Side-chain substitutions in a minibinder against MraZ

A binder for this site on MraZ, a transcriptional regulator from Actinomycetota, faces a surface of mixed chemistry. Leucine, alanine, proline and aromatic side chains offer nonpolar contact, but they lie among arginines, acidic residues and backbone groups that are costly to take out of water without a partner. The starting design is a 77-residue minibinder that presents two helices and their connecting loop to this surface.

Target sequence: MQRPLLVGEYEFTLDAKNRIAVPARLRSAFVDGIYITRWYEDSLAGFSPAEFERYLEEQAGATPPMSSKGRSQLRFLAAGAVADQLDRQGRVTIPARLLDYAAITREVTIVGVRDHIEIWERSAWARYLKSLEEGADAIADELAAS

Starting binder sequence: MTKEEKLKALRELLASQIKDYNKHEAERKEGYEELKQDGDLTEIDLQGFNEIADMVAALFLRSIAILQQMIAEVEAQ

Structure prediction before any mutation:
């Protein structure tokens, strides 16, 4: 089976039961389920089971001992993580503690990132993009001044 | 590095892996109980939490087993 390539930005809202739709274009990647976990920058990530296992193996590294960073990252990803299936409308329920972690109350942006999706509070995503833009400007300024 | 210096270093690395494995299992127990009390989650959600925790546990146990093998190889030198 070919590995999916997840791309795009999509705006959705939580419904009254804290469910969010996975974009129709991306749903085939999650036919075997979806693992949702805490992610960087106070966001959430969604992986297919196969892609999540692959990601964990990469974080563990090829040879022991696992680095302190790898061990901390594995524990971070496992804590609070949940596995679920998409319903017939392509939706997944996000547990309250994950919504709290990501500060999501209603409006979200879902972003495809090659082997997973990220689920962001909508304003948080906009602020993150702005911070990347500012960081790129700082690097460009440093290079121009040298 | 002497045999004894290698063993000391490997045993310290092993102890750190076991410590973090034990932290993982403790965090799993706490997380599981917290999810159980969330009323909005089903038994399937709880099983999924443990499946993910098992994946991570397996990676820790693999690392521990390989370090134990390395120690045994150095001890046999």
């Amino acid at each position: 089976m070919q590995r999916p390539l997840l791309v795009g930005e999509y705006e959705f809202t939580l419904d009254a039961k804290n469910r969010i739709a996975v974009p129709a274009r991306l749903r085939s990647a999650f036919v075997d389920g979806i693992y949702i976990t805490r992610w960087y920058e106070d966001s959430l990530a969604g992986f297919s089971p196969a892609e999540f296992e692959r990601y964990l193996e990469e974080q563990a590294g090829a040879t022991p001992p696992m680095s302190s960073k790898g061990r901390s990252q594995l524990r971070f990803l496992a804590a609070g993580a949940v596995a679920d299936q998409l319903d017939r409308q392509g939706r997944v329920t996000i547990p309250a503690r994950l919504l709290d972690y990501a500060a999501i109350t209603r409006e979200v942006t879902i972003v495809g990132v090659r082997d997973h999706i990220e689920i962001w509070e909508r304003s948080a995503w906009a602020r993150y993009l702005k911070s990347l833009e500012e960081g790129a400007d700082a690097i460009a300024d440093e290079l121009a001044a040298s | 590095m002497t045999k004894e210096e290698k063993l000391k270093a490997l045993r310290e690395l092993l102890a750190s892996q076991i410590k973090d494995y034990n932290k993982h299992e403790a965090e799993r127990k706490e997380g599981y109980e917290e999810l159980k009390q969330d009323g909005d989650l089903t038994e399937i959600d709880l099983q999924g939490f443990n499946e993910i925790a098992d994946m991570v546990a397996a990676l820790f146990l693999r690392s521990i087993a390989i370090l134990q093998q390395m120690i045994a190889e150095v001890e046999a030198q």

None of these binders has been made or assayed, and all structures and binding effects are computed. Each candidate is built on the running best, initially the starting design, and compared with it.

(1) The binder is modified by changing phenylalanine 49 to tryptophan, and its predicted affinity falls. Phe49, on the second helix, only grazes target Ala78 and Ala81. The tryptophan variant has no reliable placement on the target, so the idea that its larger ring fits poorly remains an inference. The starting design is retained.

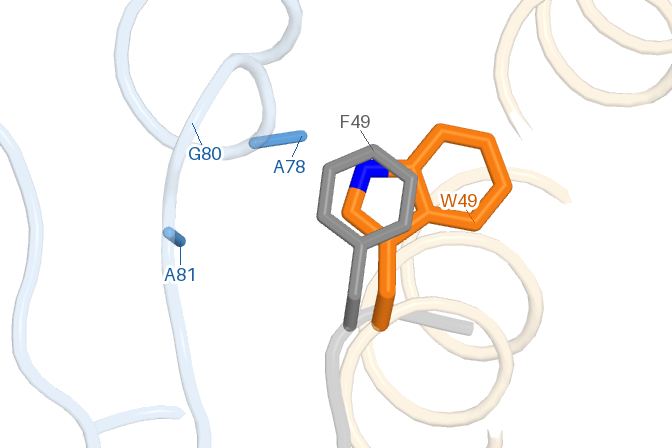
Phenylalanine 49 (old side chain, gray) to tryptophan (new side chain, orange), with target Ala78, Gly80 and Ala81 in blue. Only one of the repeated predictions is pictured each time, with dashes for its possible hydrogen bonds; the discussion ignores those that don't recur across predictions.

(2) For the phenylalanine 49 to histidine variant, predicted affinity rises relative to the running best. In place of a marginal nonpolar contact, His49 makes a hydrogen bond to the backbone of target Ala81, which suggests that a compact polar ring suits this spot. Binder Leu35 also gains contact with target Val82 and Pro95, and binder Asp38 gains a hydrogen bond to the backbone of target Ala96. His49 is carried forward.

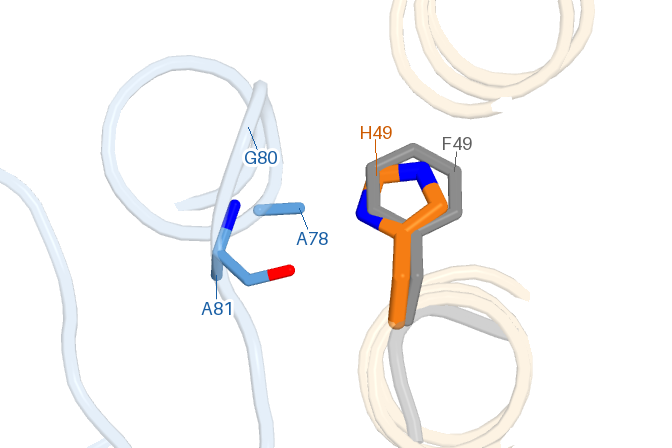
Phenylalanine 49 to histidine, with target Ala78, Gly80 and Ala81.

(3) Per the model, glutamate 51 to leucine probably impairs recognition of the target severely. Glu51, on the second helix, just reaches target Tyr35, and the leucine variant yields no dependable complex. So light a contact does not explain so large a loss, although the position may need a polar group. Glu51 stays.

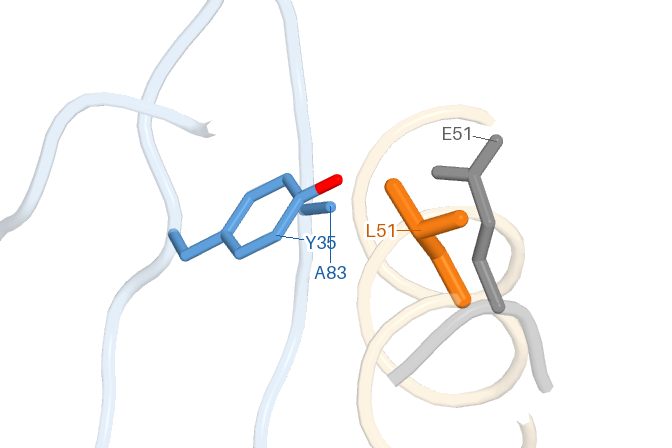
Glutamate 51 to leucine, laid onto the earlier design's pose, with target Tyr35 and Ala83.

(4) Predicted affinity after changing isoleucine 66 to leucine stands about level with that of the running best. Either side chain, late in the second helix, rests against target Pro64. The two are equal in size and both nonpolar, and this contact appears indifferent to where the chain branches. The binder keeps Ile66.

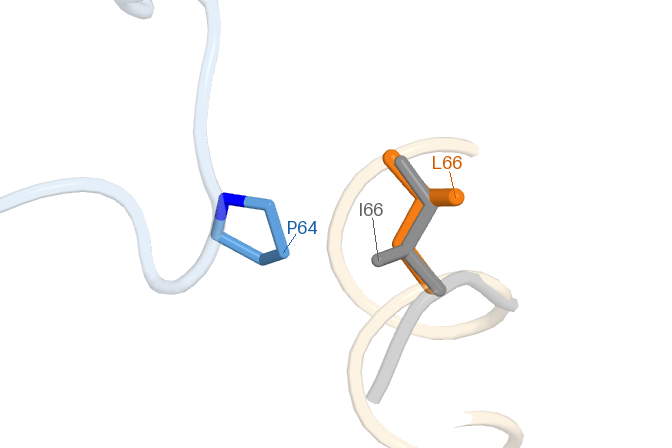
Isoleucine 66 to leucine, beside target Pro64.

(5) Carrying serine 63 to glutamine, the candidate is predicted to be a far weaker binder than the running best. Ser63, on the second helix, lies against target Met66, whereas the glutamine variant cannot be placed with confidence. A plausible reading is that the helix passes too close to this target loop to admit a long side chain. Ser63 is retained.

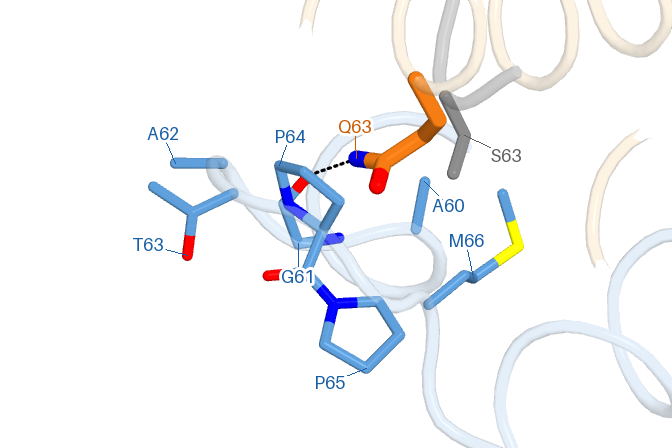
Serine 63 to glutamine, with the target segment from Ala60 to Met66.

(6) The binder is altered through aspartate 45 to glutamate, and its computed affinity falls. Asp45, on the second helix, already sits near the like charge of target Asp84. Glutamate keeps that charge and presses against Asp84, which probably adds to the repulsion. The hydrogen bond from binder Asp38 to the backbone of target Ala96 is also lost. The substitution is dropped.

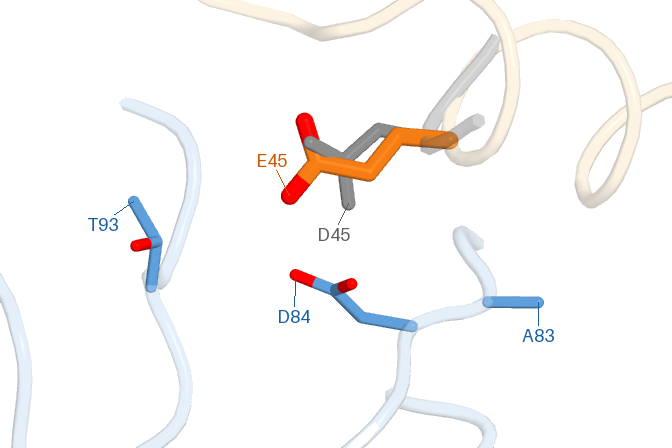
Aspartate 45 to glutamate, with target Ala83, Asp84 and Thr93.

(7) For the valine 56 to isoleucine variant, modelled affinity falls relative to the running best. Both side chains, midway along the second helix, meet target Leu56, Leu74 and Ala78. Binder Ser16 gains a hydrogen bond to target Arg71, but binder Ile52 loses touch with target Ala78. The added carbon may crowd a nonpolar patch that valine already fills, and valine is kept.

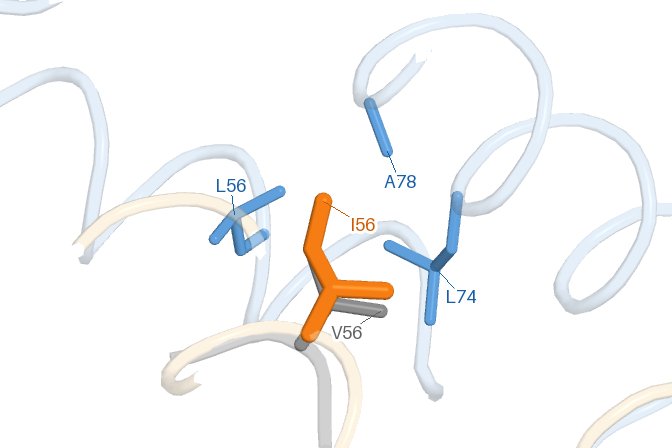
Valine 56 to isoleucine, with target Leu56, Leu74 and Ala78.

(8) According to the model, leucine 59 to isoleucine probably impairs recognition of the target. Leu59, on the second helix, contacts target Leu56, Ala60 and Leu74. Isoleucine keeps both target leucines but exchanges Ala60 for Glu57 and Met66, while binder Glu34 comes against target Arg97. The added contacts bring no net benefit, perhaps because branching next to the backbone suits the helix and this patch less well. Leu59 stays.

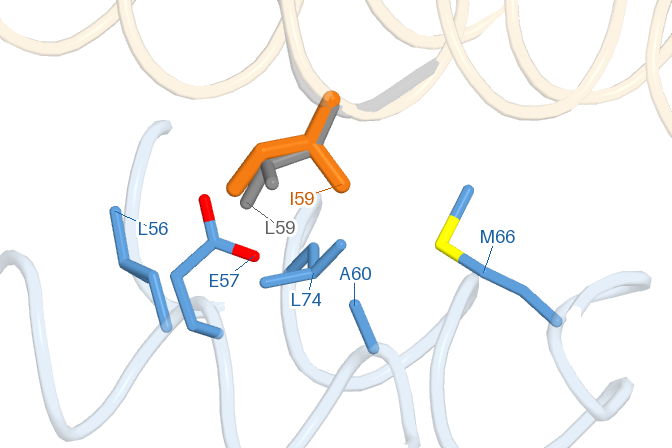
Leucine 59 to isoleucine, with target Leu56, Glu57, Ala60, Met66 and Leu74.

(9) After two substitutions, glycine 31 to leucine and isoleucine 66 to leucine, predicted affinity stands far below that of the running best. Gly31, on the first helix, skims target Arg97, and binder Ile66 meets target Pro64. The variant has no trustworthy bound structure. Since leucine at 66 is roughly neutral alone, the likely cause is bulk at 31, where glycine allows a close approach. Neither substitution is kept.

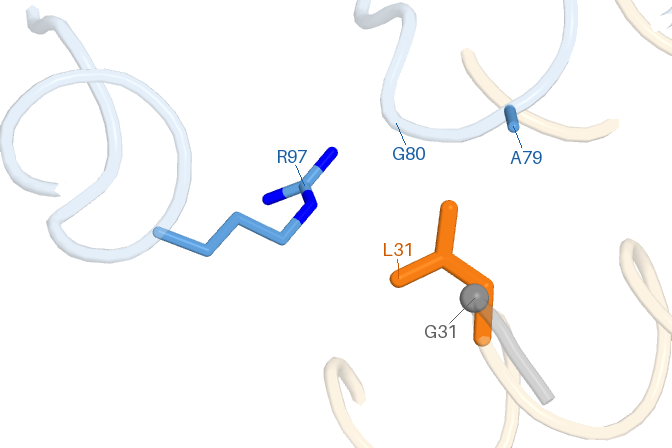
Glycine 31 to leucine, with target Ala79, Gly80 and Arg97.

(10) Carrying glutamate 34 to valine, the candidate is expected to bind about as well as the running best. Glu34, on the first helix, forms a salt bridge with target Arg97, whereas valine simply leans on that arginine. Binder Glu30 takes over the salt bridge, which may explain why the loss of charge costs so little. The running best keeps Glu34.

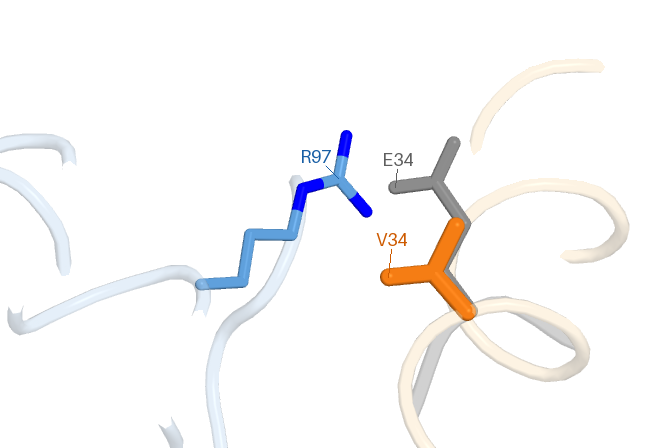
Glutamate 34 to valine, beside target Arg97.

(11) The binder is modified by changing aspartate 40 to lysine, and its predicted affinity rises. Asp40, in the connecting loop, touches target Lys17 and hydrogen-bonds to target Asn18. Lysine lies along both residues and makes a hydrogen bond to the backbone of target Ala16. No salt bridge appears, so the benefit plausibly comes from a long side chain with a donor at its tip. Lys40 is carried forward with His49.

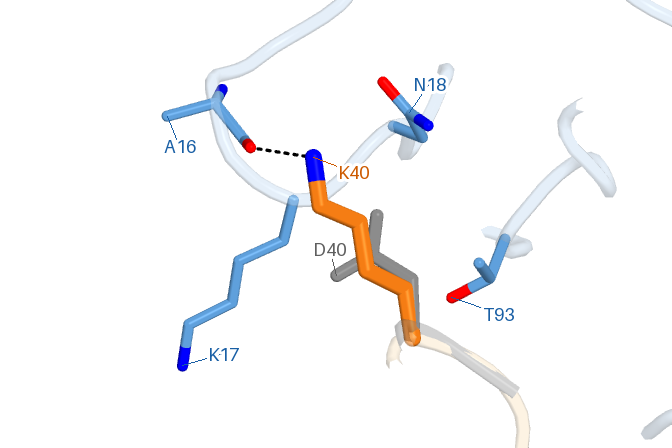
Aspartate 40 to lysine, with target Ala16, Lys17, Asn18 and Thr93.

(12) For the glycine 48 to alanine variant, computed affinity falls sharply relative to the running best. Gly48, on the second helix, makes only glancing contact with target Ala83, and the variant's position on the target is uncertain. Alanine normally stabilizes a helix better than glycine, so the result suggests a lack of room for even a methyl group. Gly48 is retained.

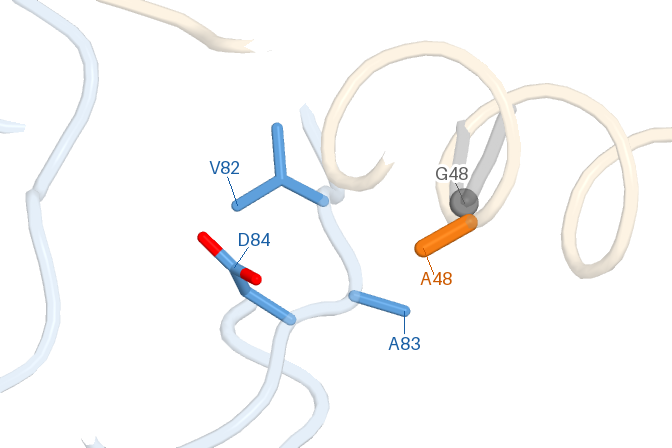
Glycine 48 to alanine, laid onto the earlier design's pose, with target Val82, Ala83 and Asp84.

(13) Per the model, glutamate 51 to proline probably impairs recognition greatly. In the running best, Glu51 now hydrogen-bonds to target Tyr35. Proline contacts target Tyr35 and Ala83 without that bond, and binder Ile52 also reaches Ala83. Meanwhile, binder Glu34 loses its salt bridge to target Arg97, and binder Leu35 leaves target Val82 and Pro95. Like leucine, proline lacks a polar tip, and it may also distort the helix. Glu51 stays.

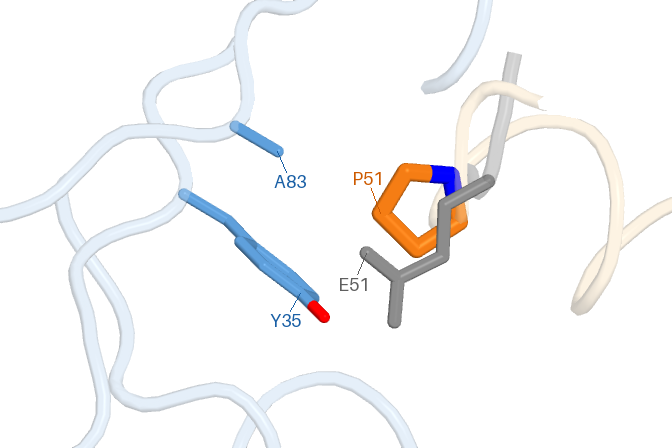
Glutamate 51 to proline, with target Tyr35 and Ala83.

(14) Predicted affinity after changing glycine 48 to leucine stands far below that of the running best. A bulky side chain replaces the glycine that brushes target Ala83, and no reliable complex emerges. Together with the alanine result, this supports the inference that the second helix needs a bare backbone where it passes the target strand. The substitution is dropped.

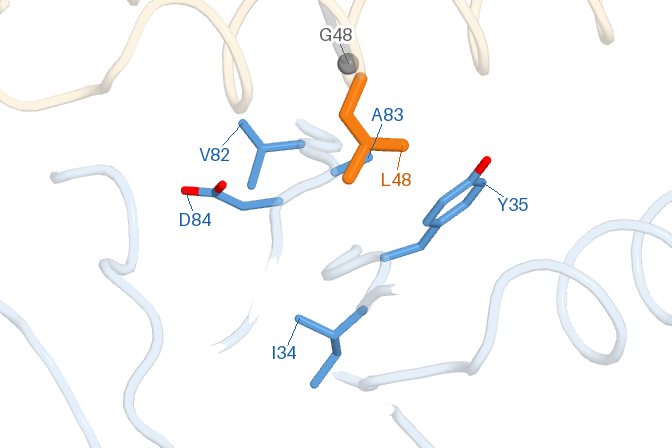
Glycine 48 to leucine, laid onto the earlier design's pose, with target Ile34, Tyr35 and Val82 to Asp84.

(15) Carrying leucine 13 to glutamate and aspartate 45 to histidine, the candidate is predicted to be a far stronger binder than the running best. On the first helix, Leu13 scarcely reaches target Pro65, whereas Glu13 forms a salt bridge with target Arg71. His45 replaces the like-charge contact at target Asp84 with a hydrogen bond and also rests on target Val82. Binder Leu59 and Ser63 gain contact with target Met66 and Pro65, respectively, though binder Lys40 loses its bond to target Ala16. Both substitutions plausibly improve the match of charges, but their shares cannot be separated. Both are carried forward.

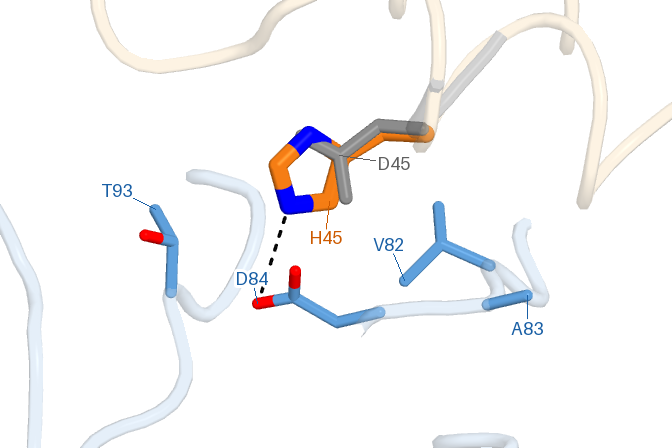
Aspartate 45 to histidine, with target Val82, Ala83, Asp84 and Thr93.

(16) The binder is altered through methionine 55 to asparagine and serine 63 to leucine, and its modelled affinity falls steeply. Met55, on the second helix, covers target Tyr35, Glu53 and Leu56. Binder Ser63 now touches target Pro65 and Met66 and hydrogen-bonds to the latter's backbone. The variant cannot be positioned reliably. Lost nonpolar contact at 55, bulk in place of the hydroxyl at 63, or both may be responsible, and neither substitution is kept.

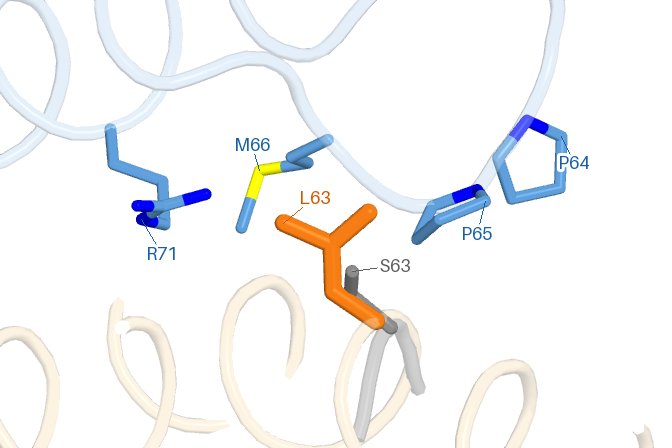
Serine 63 to leucine, laid onto the earlier design's pose, with target Pro64, Pro65, Met66 and Arg71.

(17) For the variant combining aspartate 38 to tryptophan with methionine 55 to lysine, predicted affinity falls far below that of the running best. In the loop, Trp38 trades the hydrogen bond to the backbone of target Ala96 for contact with target Thr93 and Pro95. Binder Lys55 forms a salt bridge with target Glu53 but leaves target Tyr35 and Leu56, the latter now touched by binder Ile52. Binder Leu35 loses target Pro95, and binder Lys40 loses target Lys17 and Asn18. The new contacts apparently fail to cover these losses. Neither substitution is isolated, and both are dropped.

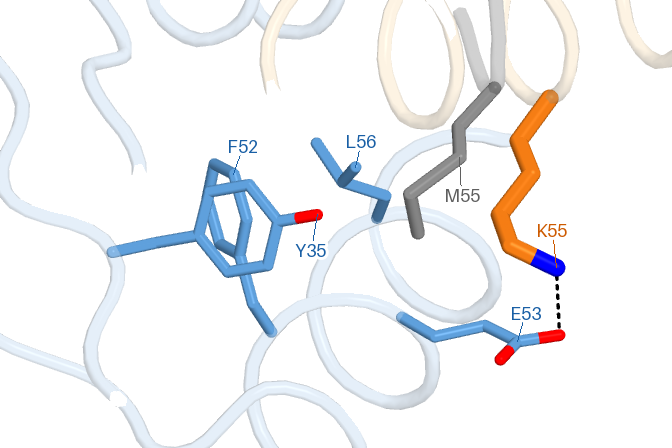
Methionine 55 to lysine, with target Tyr35, Phe52, Glu53 and Leu56.

(18) In the model, aspartate 38 to leucine probably impairs recognition severely. Leucine cannot supply the hydrogen bond to the backbone of target Ala96 and finds no lasting contact of its own. Binder Leu35 separates from target Val82 and Pro95, and binder Lys40 from target Lys17. These losses suggest that Asp38 anchors the loop and positions its neighbours. It is retained.

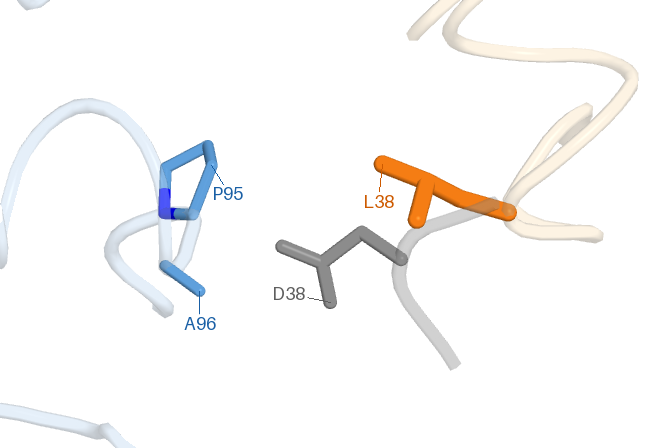
Aspartate 38 to leucine, with target Pro95 and Ala96.

(19) After glutamine 17 to methionine and aspartate 38 to asparagine, computed affinity stands far below that of the running best. Gln17, on the first helix, touches target Arg71 and hydrogen-bonds to the backbone of target Met66. Methionine contacts both, plus target Pro65, but gives up the bond. Binder Asn38 holds no stable contact, and binder Leu35 and Lys40 lose target Pro95, Lys17 and Asn18 between them. The recurring losses suggest that even a similarly sized amide cannot replace the carboxylate at 38, although Met17 may share the cost. Neither substitution is kept.

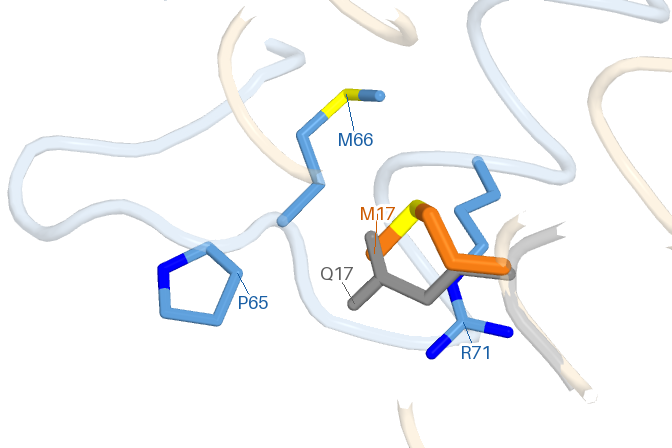
Glutamine 17 to methionine, with target Pro65, Met66 and Arg71.

The best design overall is candidate 15, which differs from the start by leucine 13 to glutamate, aspartate 40 to lysine, aspartate 45 to histidine and phenylalanine 49 to histidine. It is predicted to bind far better than the starting design, and its interface is modelled with confidence.

Final binder sequence: MTKEEKLKALREELASQIKDYNKHEAERKEGYEELKQDGKLTEIHLQGHNEIADMVAALFLRSIAILQQMIAEVEAQ

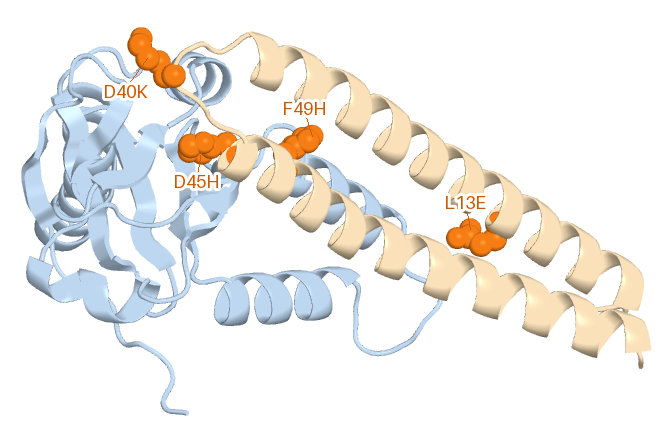
The whole final complex, with the target in pale blue, the binder in pale orange and the side chains that differ from the start as orange spheres.

The predictions favor a nonpolar centre on the binder's second helix, where Ile52, Met55, Val56, Leu59 and Phe60 cover the target surface around Tyr35, Leu56, Met66, Leu74 and Ala78. Shape appears to matter here, since isoleucine does worse than either valine at 56 or leucine at 59. Small binder residues are favored where the chains seem to pass closely, namely glycine at 48, serine at 63 and probably glycine at 31.

Around that centre, the predictions favor polar side chains matched to the target's charges and backbone. Binder Glu13, Asp20, Glu27 and Glu34 pair with target Arg71, Arg75 and Arg97, and binder Arg62 pairs with target Glu57. Binder His45, assessed only together with Glu13, offers target Asp84 a hydrogen bond, and binder Glu51 partners target Tyr35. Binder Gln17, Asp38, His49 and Ser63 bond to the target backbone, while lysine at 40 lies along a target loop.

Binder positions 34 and 66 tolerate the replacements tried. The changes that the predictions disfavor are added bulk at the small positions, tryptophan at 49, an acid facing target Asp84, leucine or proline at 51, and removal of the aspartate at 38.